Q: The target is AmmeMemoRadiSam system protein A from Gammaproteobacteria, or possibly one domain of it. Its sequence is: MHSPDRQDLPGTELLQLARGSVEYGLIHERPLPIQFDDLHPALSEPAATFTTLRSDGKLRGCCGSLEATRPLAKDVSRSAFQAAYRDTRFKPVGEAELEDIRLEVSVLSSLESIPVTDQADLLEQLTPGTDGLVIVEGLRRATFLPKVWESLPEPGQFLAQLKAKCGLPEDYWSEQLEFLRYQTTTYAESS

The binder is an antibody Fv, numbered sequentially along each chain, and it starts as: VH: EVQLQQSGAELVRPGASVKLSCTASGFTITNHQMHWVKQRPEQGLEWIGRIRPKSGSTEYDPSFQGKATITADTSSNTAYLELSSLTSEDTAVYYCTRMHLMIYYRNDYWGQGTSVTVSS VL: DIQMTQSPASLSASVGETVTITCRASGNIFKYLAWYQQKQGKSPQLLVYNAKTLADGVPSRFSGSGSGTQYSLKINSLQPEDFGSYYCQHSLFGLDVTFGGGTKLEVK

Predicted structure:
């Protein structure tokens, strides 16, 4: 049915699932259970997603998956719940603030390995504003969604901050580093 | 054109059972939830339960556990409500209704209702 | 489980008047609320879902509003065909389906 690269995904339904999972989680302390018999078929296809919460335009929570191991609807439900209640950078979302929060759901394309010889080669291959980037070394793993380019438009700074998020020095380079890229289709609630 | 056609009125005695039917046209019940609602004379609407015909999964209001059994036959596009051990409390009109898929769950189409009268 | 309390239980009004029917939930239902109209001797029909979205073919004199635990159905400039009973309903994604007790709207 739908893949992460398709533009005909049912974005309104995805946003409503995400908000529903935050609302359900406020009461039940777990993600919204998904009844696949009730869903548009595209929502049953495997996908990886991130949910981003914003309050007054500022990040309030963001969680998701890089791998498409769960059906889309279930991954959205899980990611939304985790963004609201399991992002340790923030207090769990409270009932009083929920009306002021806006949700975004990003559906990830497949991860594509970036063959690189050195750091300059990597930086030349990145497309600011478009590429999400995954950095991997051993057990260390981190990603920046494409929207992070809005805050870090220069590829060098983008990579340096991704290394820091991964627990690596900002100028670190090793032959053992692996990089993958992806794109997102993002659906956002109206303000 | 979406329609839900329910079976005809029933006059039954206490202690008996009755099985009501609801046949859909204009859509396939497999892709929806089918709900049953009770309305006693001059009273409000009481949700009985629902079925997801694709999987056969059901859910009932606790007050109808053991009283109501909901089934579906996807080949005939028909949902059923069986009521057991009838008493005067079961005298009511019974509606079948379709719940719209996903997100804004609502009962967008209703059958005409089936009157069940339990007389001693 | 969520309990829905609907008020008033009955209401008398004249054609041309504006009326408001309210529905209160025992806990936050996040606008997962629908309104139904039932004319005498007929099946219920959907009027409003998602608290404020009019169903297809419903006249604009009907409007839904509310948030949290408090919701209302307003009927502007009543017409003769508007008399009957009105019910609110909560359902969380097909779970926990509950109807309000109803409001009978009668001609004065």
């Amino acid at each position: 049915m739908h893949s992460p690269d398709r533009q005909d995904l049912p974005g309104t339904e995805l946003l409503q699932l995400a908000r529903g999972s935050v609302e359900y989680g406020l009461i039940h302390e777990r993600p919204l259970p998904i009844q696949f018999d009730d869903l548009h078929p595209a929502l049953s296809e495997p996908a990886a997603t991130f949910t981003t919460l914003r309050s007054d335009g500022k990040l309030r929570g963001c969680c998701g998956s890089l791998e498409a191991t769960r059906p889309l609807a279930k991954d959205v439900s899980r990611s939304a719940f985790q963004a609201a209640y399991r992002d340790t950078r923030f207090k769990p979302v409270g009932e009083a603030e929920l009306e002021d929060i806006r949700l975004e759901v990003s559906v990830l394309s497949s991860l594509e390995s970036i063959p690189v010889t050195d750091q300059a080669d990597l930086l030349e291959q990145l497309t600011p504003g478009t590429d999400g980037l995954v950095i991997v070394e051993g057990l260390r793993r981190a990603t920046f969604l494409p929207k992070v380019w809005e805050s870090l438009p220069e590829p060098g700074q983008f990579l340096a901050q991704l290394k820091a998020k991964c627990g690596l020095p900002e100028d670190y380079w090793s032959e053992q580093l692996e990089f993958l890229r992806y794109q997102t289709t993002t659906y956002a609630e109206s303000s | 054109e979406v329609q839900l056609q329910q079976s005809g009125a029933e006059l039954v005695r206490p202690g008996a059972s009755v099985k009501l039917s609801c046949t859909a046209s204009g859509f396939t019940i497999t892709n929806h939830q089918m709900h049953w609602v009770k309305q006693r004379p001059e009273q409000g609407l009481e949700w009985i339960g629902r079925i997801r015909p694709k999987s056969g999964s059901t859910e009932y209001d606790p007050s109808f556990q053991g009283k109501a059994t909901i089934t579906a036959d996807t080949s005939s596009n028909t949902a059923y409500l069986e009521l057991s051990s009838l008493t005067s409390e079961d005298t009511a009109v019974y509606y079948c209704t379709r719940m719209h898929l996903m997100i804004y769950y609502r009962n967008d189409y209703w059958g005409q209702g089936t009157s069940v009268t339990v007389s001693s | 489980d969520i309990q829905m309390t609907q008020s008033p239980a009955s209401l008398s009004a004249s054609v041309g008047e504006t009326v408001t029917i309210t529905c209160r939930a025992s806990g936050n239902i996040f606008k997962y609320l629908a309104w139904y109209q039932q004319k005498q001797g007929k099946s219920p029909q959907l009027l409003v879902y998602n608290a404020k979205t009019l169903a297809d073919g419903v006249p604009s004199r009907f409007s839904g509003s509310g948030s949290g635990t408090q919701y209302s159905l307003k009927i502007n400039s009543l017409q003769p065909e508007d008399f009957g009973s009105y019910y609110c309903q909560h359902s969380l994604f097909g779970l926990d389906v509950t109807f309000g007790g109803g409001t009978k709207l009668e001609v004065k």

What site does it face?

A: A mostly helical surface, where the target's acidic Glu23, Asp37, Asp38 and Glu95 accompany nonpolar and aromatic residues such as Tyr24, Ile27 and Leu32. All structures and outcomes here are computed predictions, plausible but unconfirmed by measurement.

Q: Is the binder weaker or stronger with heavy-chain Arg106→Ala?

A: Much weaker, by prediction. This CDR-H3 arginine has no stable contact with the target, yet the alanine candidate cannot be placed reliably. The contacts don't explain that, though the long, charged side chain may support the loop's shape. The starting sequence remains the working design.

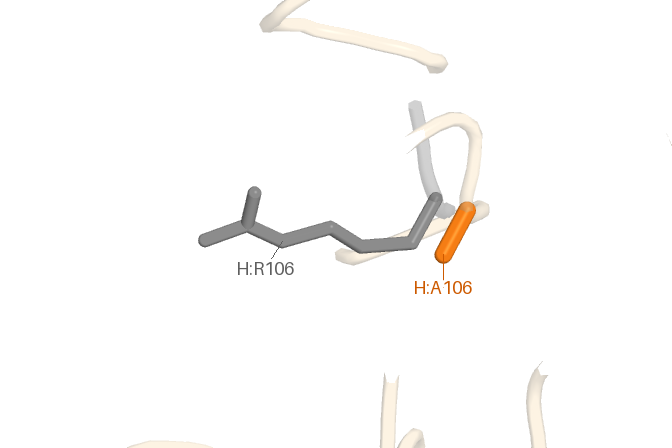
Heavy-chain Arg106→Ala has its old side chain in gray and its new one in orange, with target residues, blue in these close-ups, too distant to appear. Each close-up shows one of several predicted models, with close polar atoms joined by dashes; the text goes by what most predictions agree on, which may be fewer bonds.

Q: Would heavy-chain Tyr105→Arg/light-chain Phe30→Lys help or hurt the interaction?

A: It is predicted to hurt badly, so neither change is kept. Light-chain Phe30, in CDR-L1, rests against the target's Glu23, Leu26, Ile27 and Leu98, while heavy-chain Tyr105, in CDR-H3, has no consistent partner. The candidate has no dependable binding position. A lysine charge probably suits that largely greasy patch poorly, but either change could be responsible.

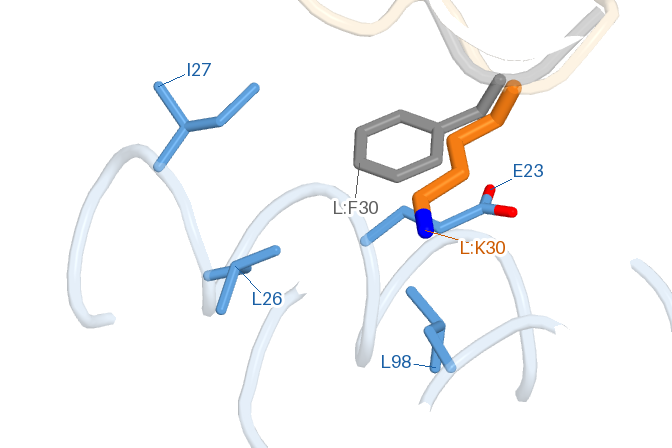
Light-chain Phe30→Lys is overlaid on the earlier design's pose beside the target's Glu23, Leu26, Ile27 and Leu98.

Q: Where does light-chain Lys52→Asp stand relative to the working design?

A: Behind it in predicted binding, and it is set aside. It reverses a charge in CDR-L2 at a position with no lasting target contact. The binder's placement becomes uncertain, for reasons the contacts don't reveal.

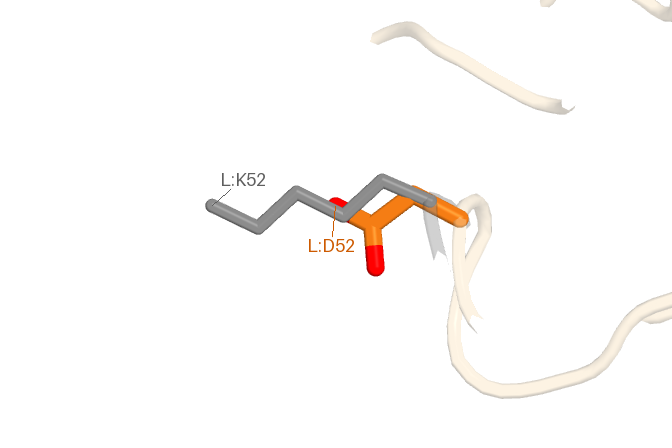
Light-chain Lys52→Asp is shown with no target residue near enough to draw.

Q: Would light-chain Asp96→Val hurt how this binder sticks?

A: Yes, it's predicted to hurt, so aspartate stays. This CDR-L3 residue doesn't steadily touch the target, but with valine no convincing complex emerges. Replacing a carboxylate with a branched, nonpolar group might disturb the loop.

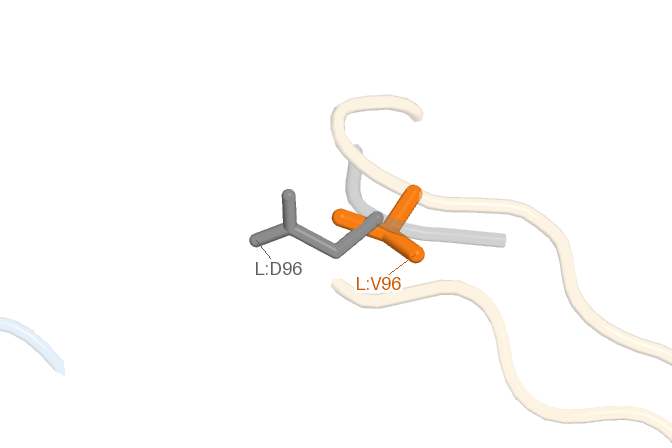
Light-chain Asp96→Val appears without any target residue in range.

Q: Which way does affinity move with heavy-chain Ile103→Lys/Tyr104→Phe?

A: Downward in the prediction, and the pair is dropped. In CDR-H3, Ile103 lies against the target's Glu13, Gln16 and Leu17, while its neighbour Tyr104 touches and hydrogen-bonds to the target's Gln16. The candidate finds no reliable fit. It both charges a nonpolar contact and removes a hydroxyl, and those effects can't be separated.

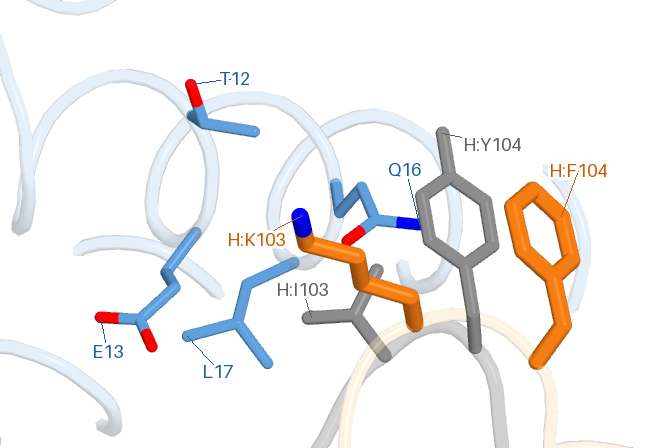
Heavy-chain Ile103→Lys/Tyr104→Phe is shown with the target's Thr12, Glu13, Gln16 and Leu17.

Q: What would you anticipate from heavy-chain Thr58→Ser?

A: An improvement in computed binding, which makes this the working design. Serine keeps the hydroxyl and sheds a methyl group, and neither residue engages the target consistently from this CDR-H2 position. Elsewhere, heavy-chain Arg52 loses its close packing with the target's Asp38 but keeps their salt bridge, and heavy-chain Ile103 leaves the target's Leu17. Those losses don't account for the gain.

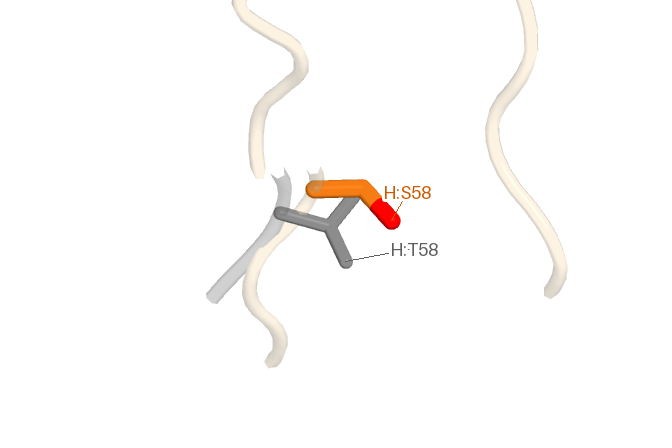
Heavy-chain Thr58→Ser is shown with no target residue close by.

Q: Weaker or stronger with light-chain Lys52→Asp/Asp96→Glu?

A: Stronger, as modelled, and both changes carry forward. Neither position holds a target contact before or after, so the cause is unclear. Glutamate keeps the charge that valine removes at position 96 and adds reach, which may suit the loop. Still, it can't take sole credit: although Lys52→Asp fares worse alone, that candidate also lacks heavy-chain Ser58.

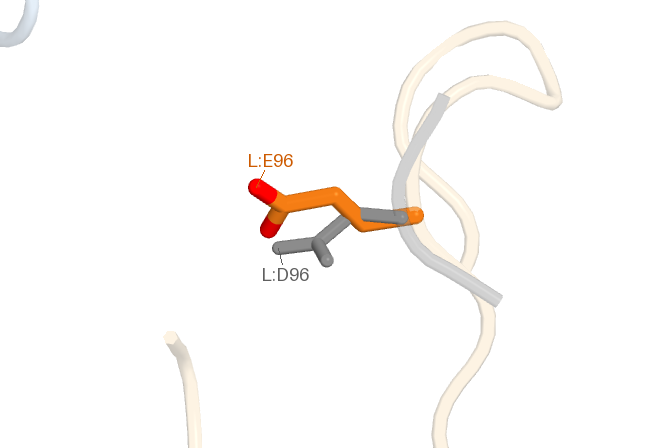
Light-chain Asp96→Glu is shown with no target residue within drawing distance.

Q: Would heavy-chain Lys54→Arg/light-chain Asn28→Asp help or hurt?

A: Hurt, the prediction says, so the working design stands. In CDR-H2, Lys54 leans on the target's Asp37, whereas arginine only grazes the target's Phe36, Asp37 and Leu39. In CDR-L1, Asn28 hydrogen-bonds to the target's Glu95, whereas aspartate puts one negative charge beside another. Heavy-chain Ile103 also loses its packing against the target's Gln16. Repulsion is a plausible contributor, though neither change is isolated.

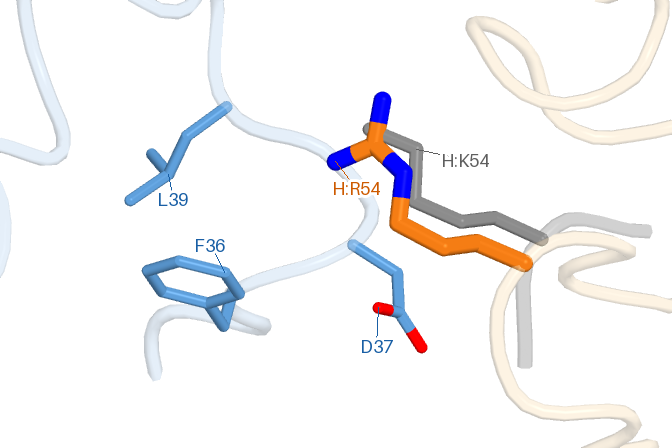
Heavy-chain Lys54→Arg is shown with the target's Phe36, Asp37 and Leu39.

Q: Where does heavy-chain Ser55→Leu stand against the working design?

A: Far behind in predicted binding, so serine stays. This CDR-H2 serine hydrogen-bonds to the target's Asp37, including through backbone atoms, while leucine keeps no regular contact. The binder shifts, and the salt bridge from heavy-chain Arg52 to the target's Asp38 breaks. A bulky, nonpolar group seems ill suited to this acidic spot.

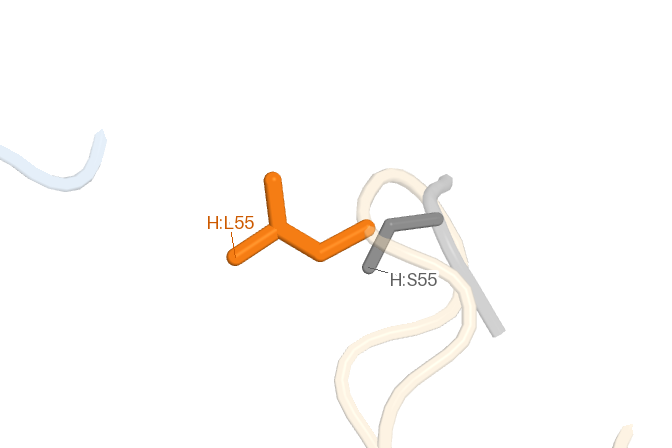
Heavy-chain Ser55→Leu is shown with the old binder overlaid on the new pose and no target residue near enough to draw.

Q: Would heavy-chain Ser55→Gly/light-chain Phe93→Leu hurt binding?

A: Yes, it is expected to, and neither is adopted. Glycine merely brushes the target's Asp37, without serine's hydrogen bonds. Leucine, in CDR-L3, retains phenylalanine's contacts with the target's Gly20 and Leu32. Heavy-chain Arg52 regains packing against the target's Asp38, while light-chain Tyr32 loses packing against the target's Glu23. Both large and small replacements for the serine forfeit its bonds, suggesting that they matter, though the light-chain change may share the blame.

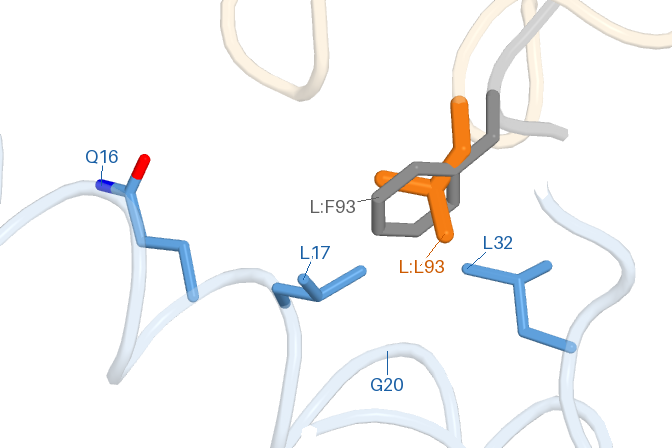
Light-chain Phe93→Leu is shown with the target's Gln16, Leu17, Gly20 and Leu32.

Q: In which direction does affinity move with light-chain Phe93→Asn?

A: Sharply downward, as computed, so phenylalanine remains. Its ring covers the target's Gly20 and Leu32, and with asparagine the binder has no well-defined position. Glycine leaves room on a helix surface for a large nonpolar group. Leucine can still make those contacts, but a small polar amide is probably a poor substitute.

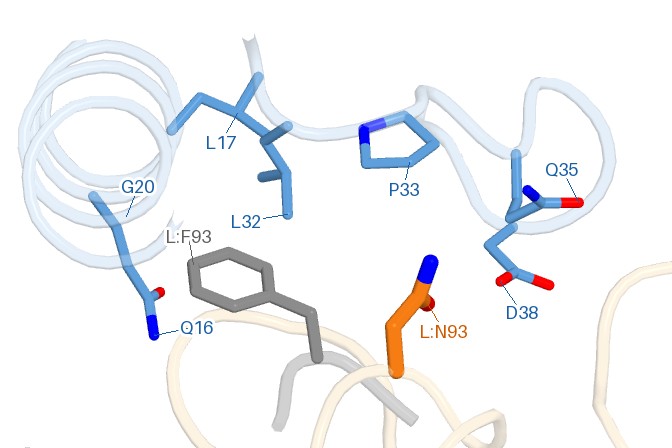
Light-chain Phe93→Asn is overlaid on the earlier design's pose, among target residues including Gln16, Leu17, Gly20 and Leu32.

Q: What outcome would you anticipate for light-chain Leu92→Phe?

A: A predicted improvement, and it joins the working design. Leucine at this CDR-L3 position meets only the target's Tyr24. Phenylalanine keeps that contact and extends to the target's Gly20, Glu23 and Leu32, while light-chain Leu95 also settles against the target's Tyr24. The broad ring likely fills space that leucine leaves open.

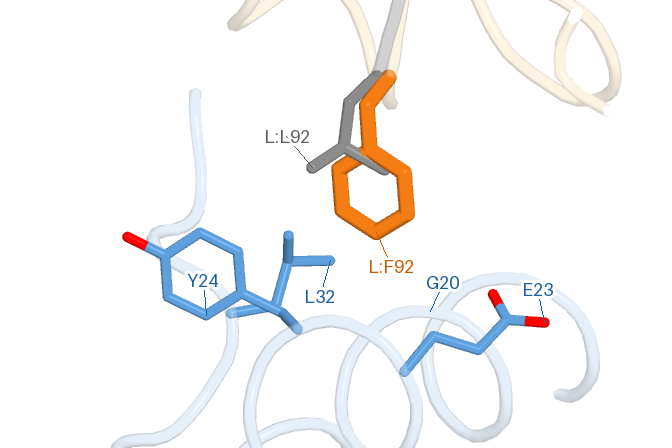
Light-chain Leu92→Phe is shown with the target's Gly20, Glu23, Tyr24 and Leu32.

Q: Is the binder weaker or stronger with light-chain Tyr32→Ile?

A: Far weaker in the prediction, so it is discarded. This CDR-L1 tyrosine lies against the target's Glu23 and hydrogen-bonds to it. The candidate yields no trustworthy arrangement, perhaps because isoleucine has neither the reach nor the hydroxyl for that bond.

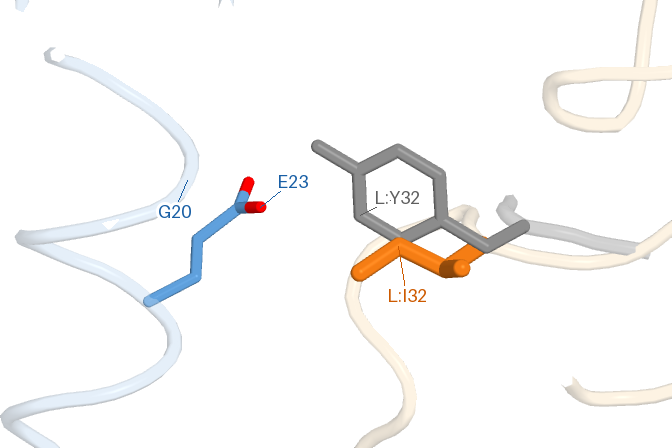
Light-chain Tyr32→Ile is shown with the target's Gly20 and Glu23.

Q: Would light-chain Tyr32→Phe help or hurt?

A: It is predicted to hurt greatly, and tyrosine stays. Again the binder cannot be positioned with confidence. Phenylalanine preserves the ring and lacks only the hydroxyl, which points to the hydrogen bond with the target's Glu23 as the feature both replacements miss.

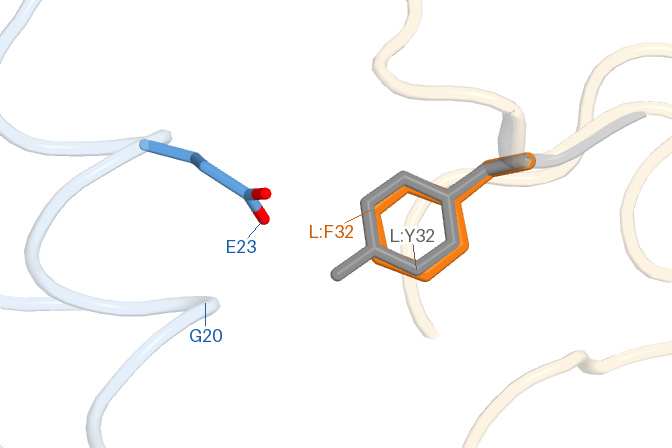
Light-chain Tyr32→Phe is overlaid on the earlier design's pose beside the target's Gly20 and Glu23.

Q: Which design is best overall?

A: The one combining heavy-chain Thr58→Ser with light-chain Lys52→Asp/Leu92→Phe/Asp96→Glu. Its predicted binding is far better than the starting design's, with moderate confidence in the interface. Its sequence is: VH: EVQLQQSGAELVRPGASVKLSCTASGFTITNHQMHWVKQRPEQGLEWIGRIRPKSGSSEYDPSFQGKATITADTSSNTAYLELSSLTSEDTAVYYCTRMHLMIYYRNDYWGQGTSVTVSS VL: DIQMTQSPASLSASVGETVTITCRASGNIFKYLAWYQQKQGKSPQLLVYNADTLADGVPSRFSGSGSGTQYSLKINSLQPEDFGSYYCQHSFFGLEVTFGGGTKLEVK

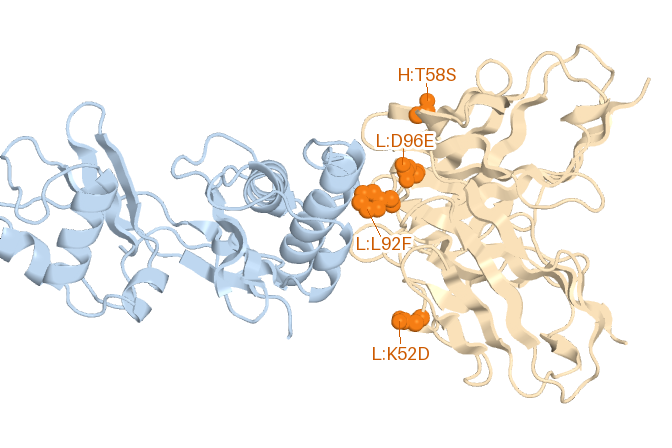
The whole final complex shows the target in pale blue, the binder in pale orange and the side chains that differ from the start as orange spheres.

Q: What does this target want from a binder?

A: The predictions favor large nonpolar rings at light-chain 92 and 93, over the target's Gly20, Tyr24 and Leu32. They also favor hydroxyls facing its acids: light-chain Tyr32 at the target's Glu23, and heavy-chain Ser55 at its Asp37, beside the salt bridge from heavy-chain Arg52 to its Asp38.

Less certainly, since the evidence comes from paired changes, they favor keeping light-chain Phe30 on the greasy patch, neutral light-chain Asn28 by the target's Glu95, and heavy-chain Ile103 and Tyr104 around its Gln16.

They argue against stripping those hydroxyls, putting polar groups on nonpolar contacts, or setting an acid beside a target acid. Even positions without steady contacts, such as heavy-chain Arg106 and light-chain 96, need care, with the predictions favoring retention of their charge.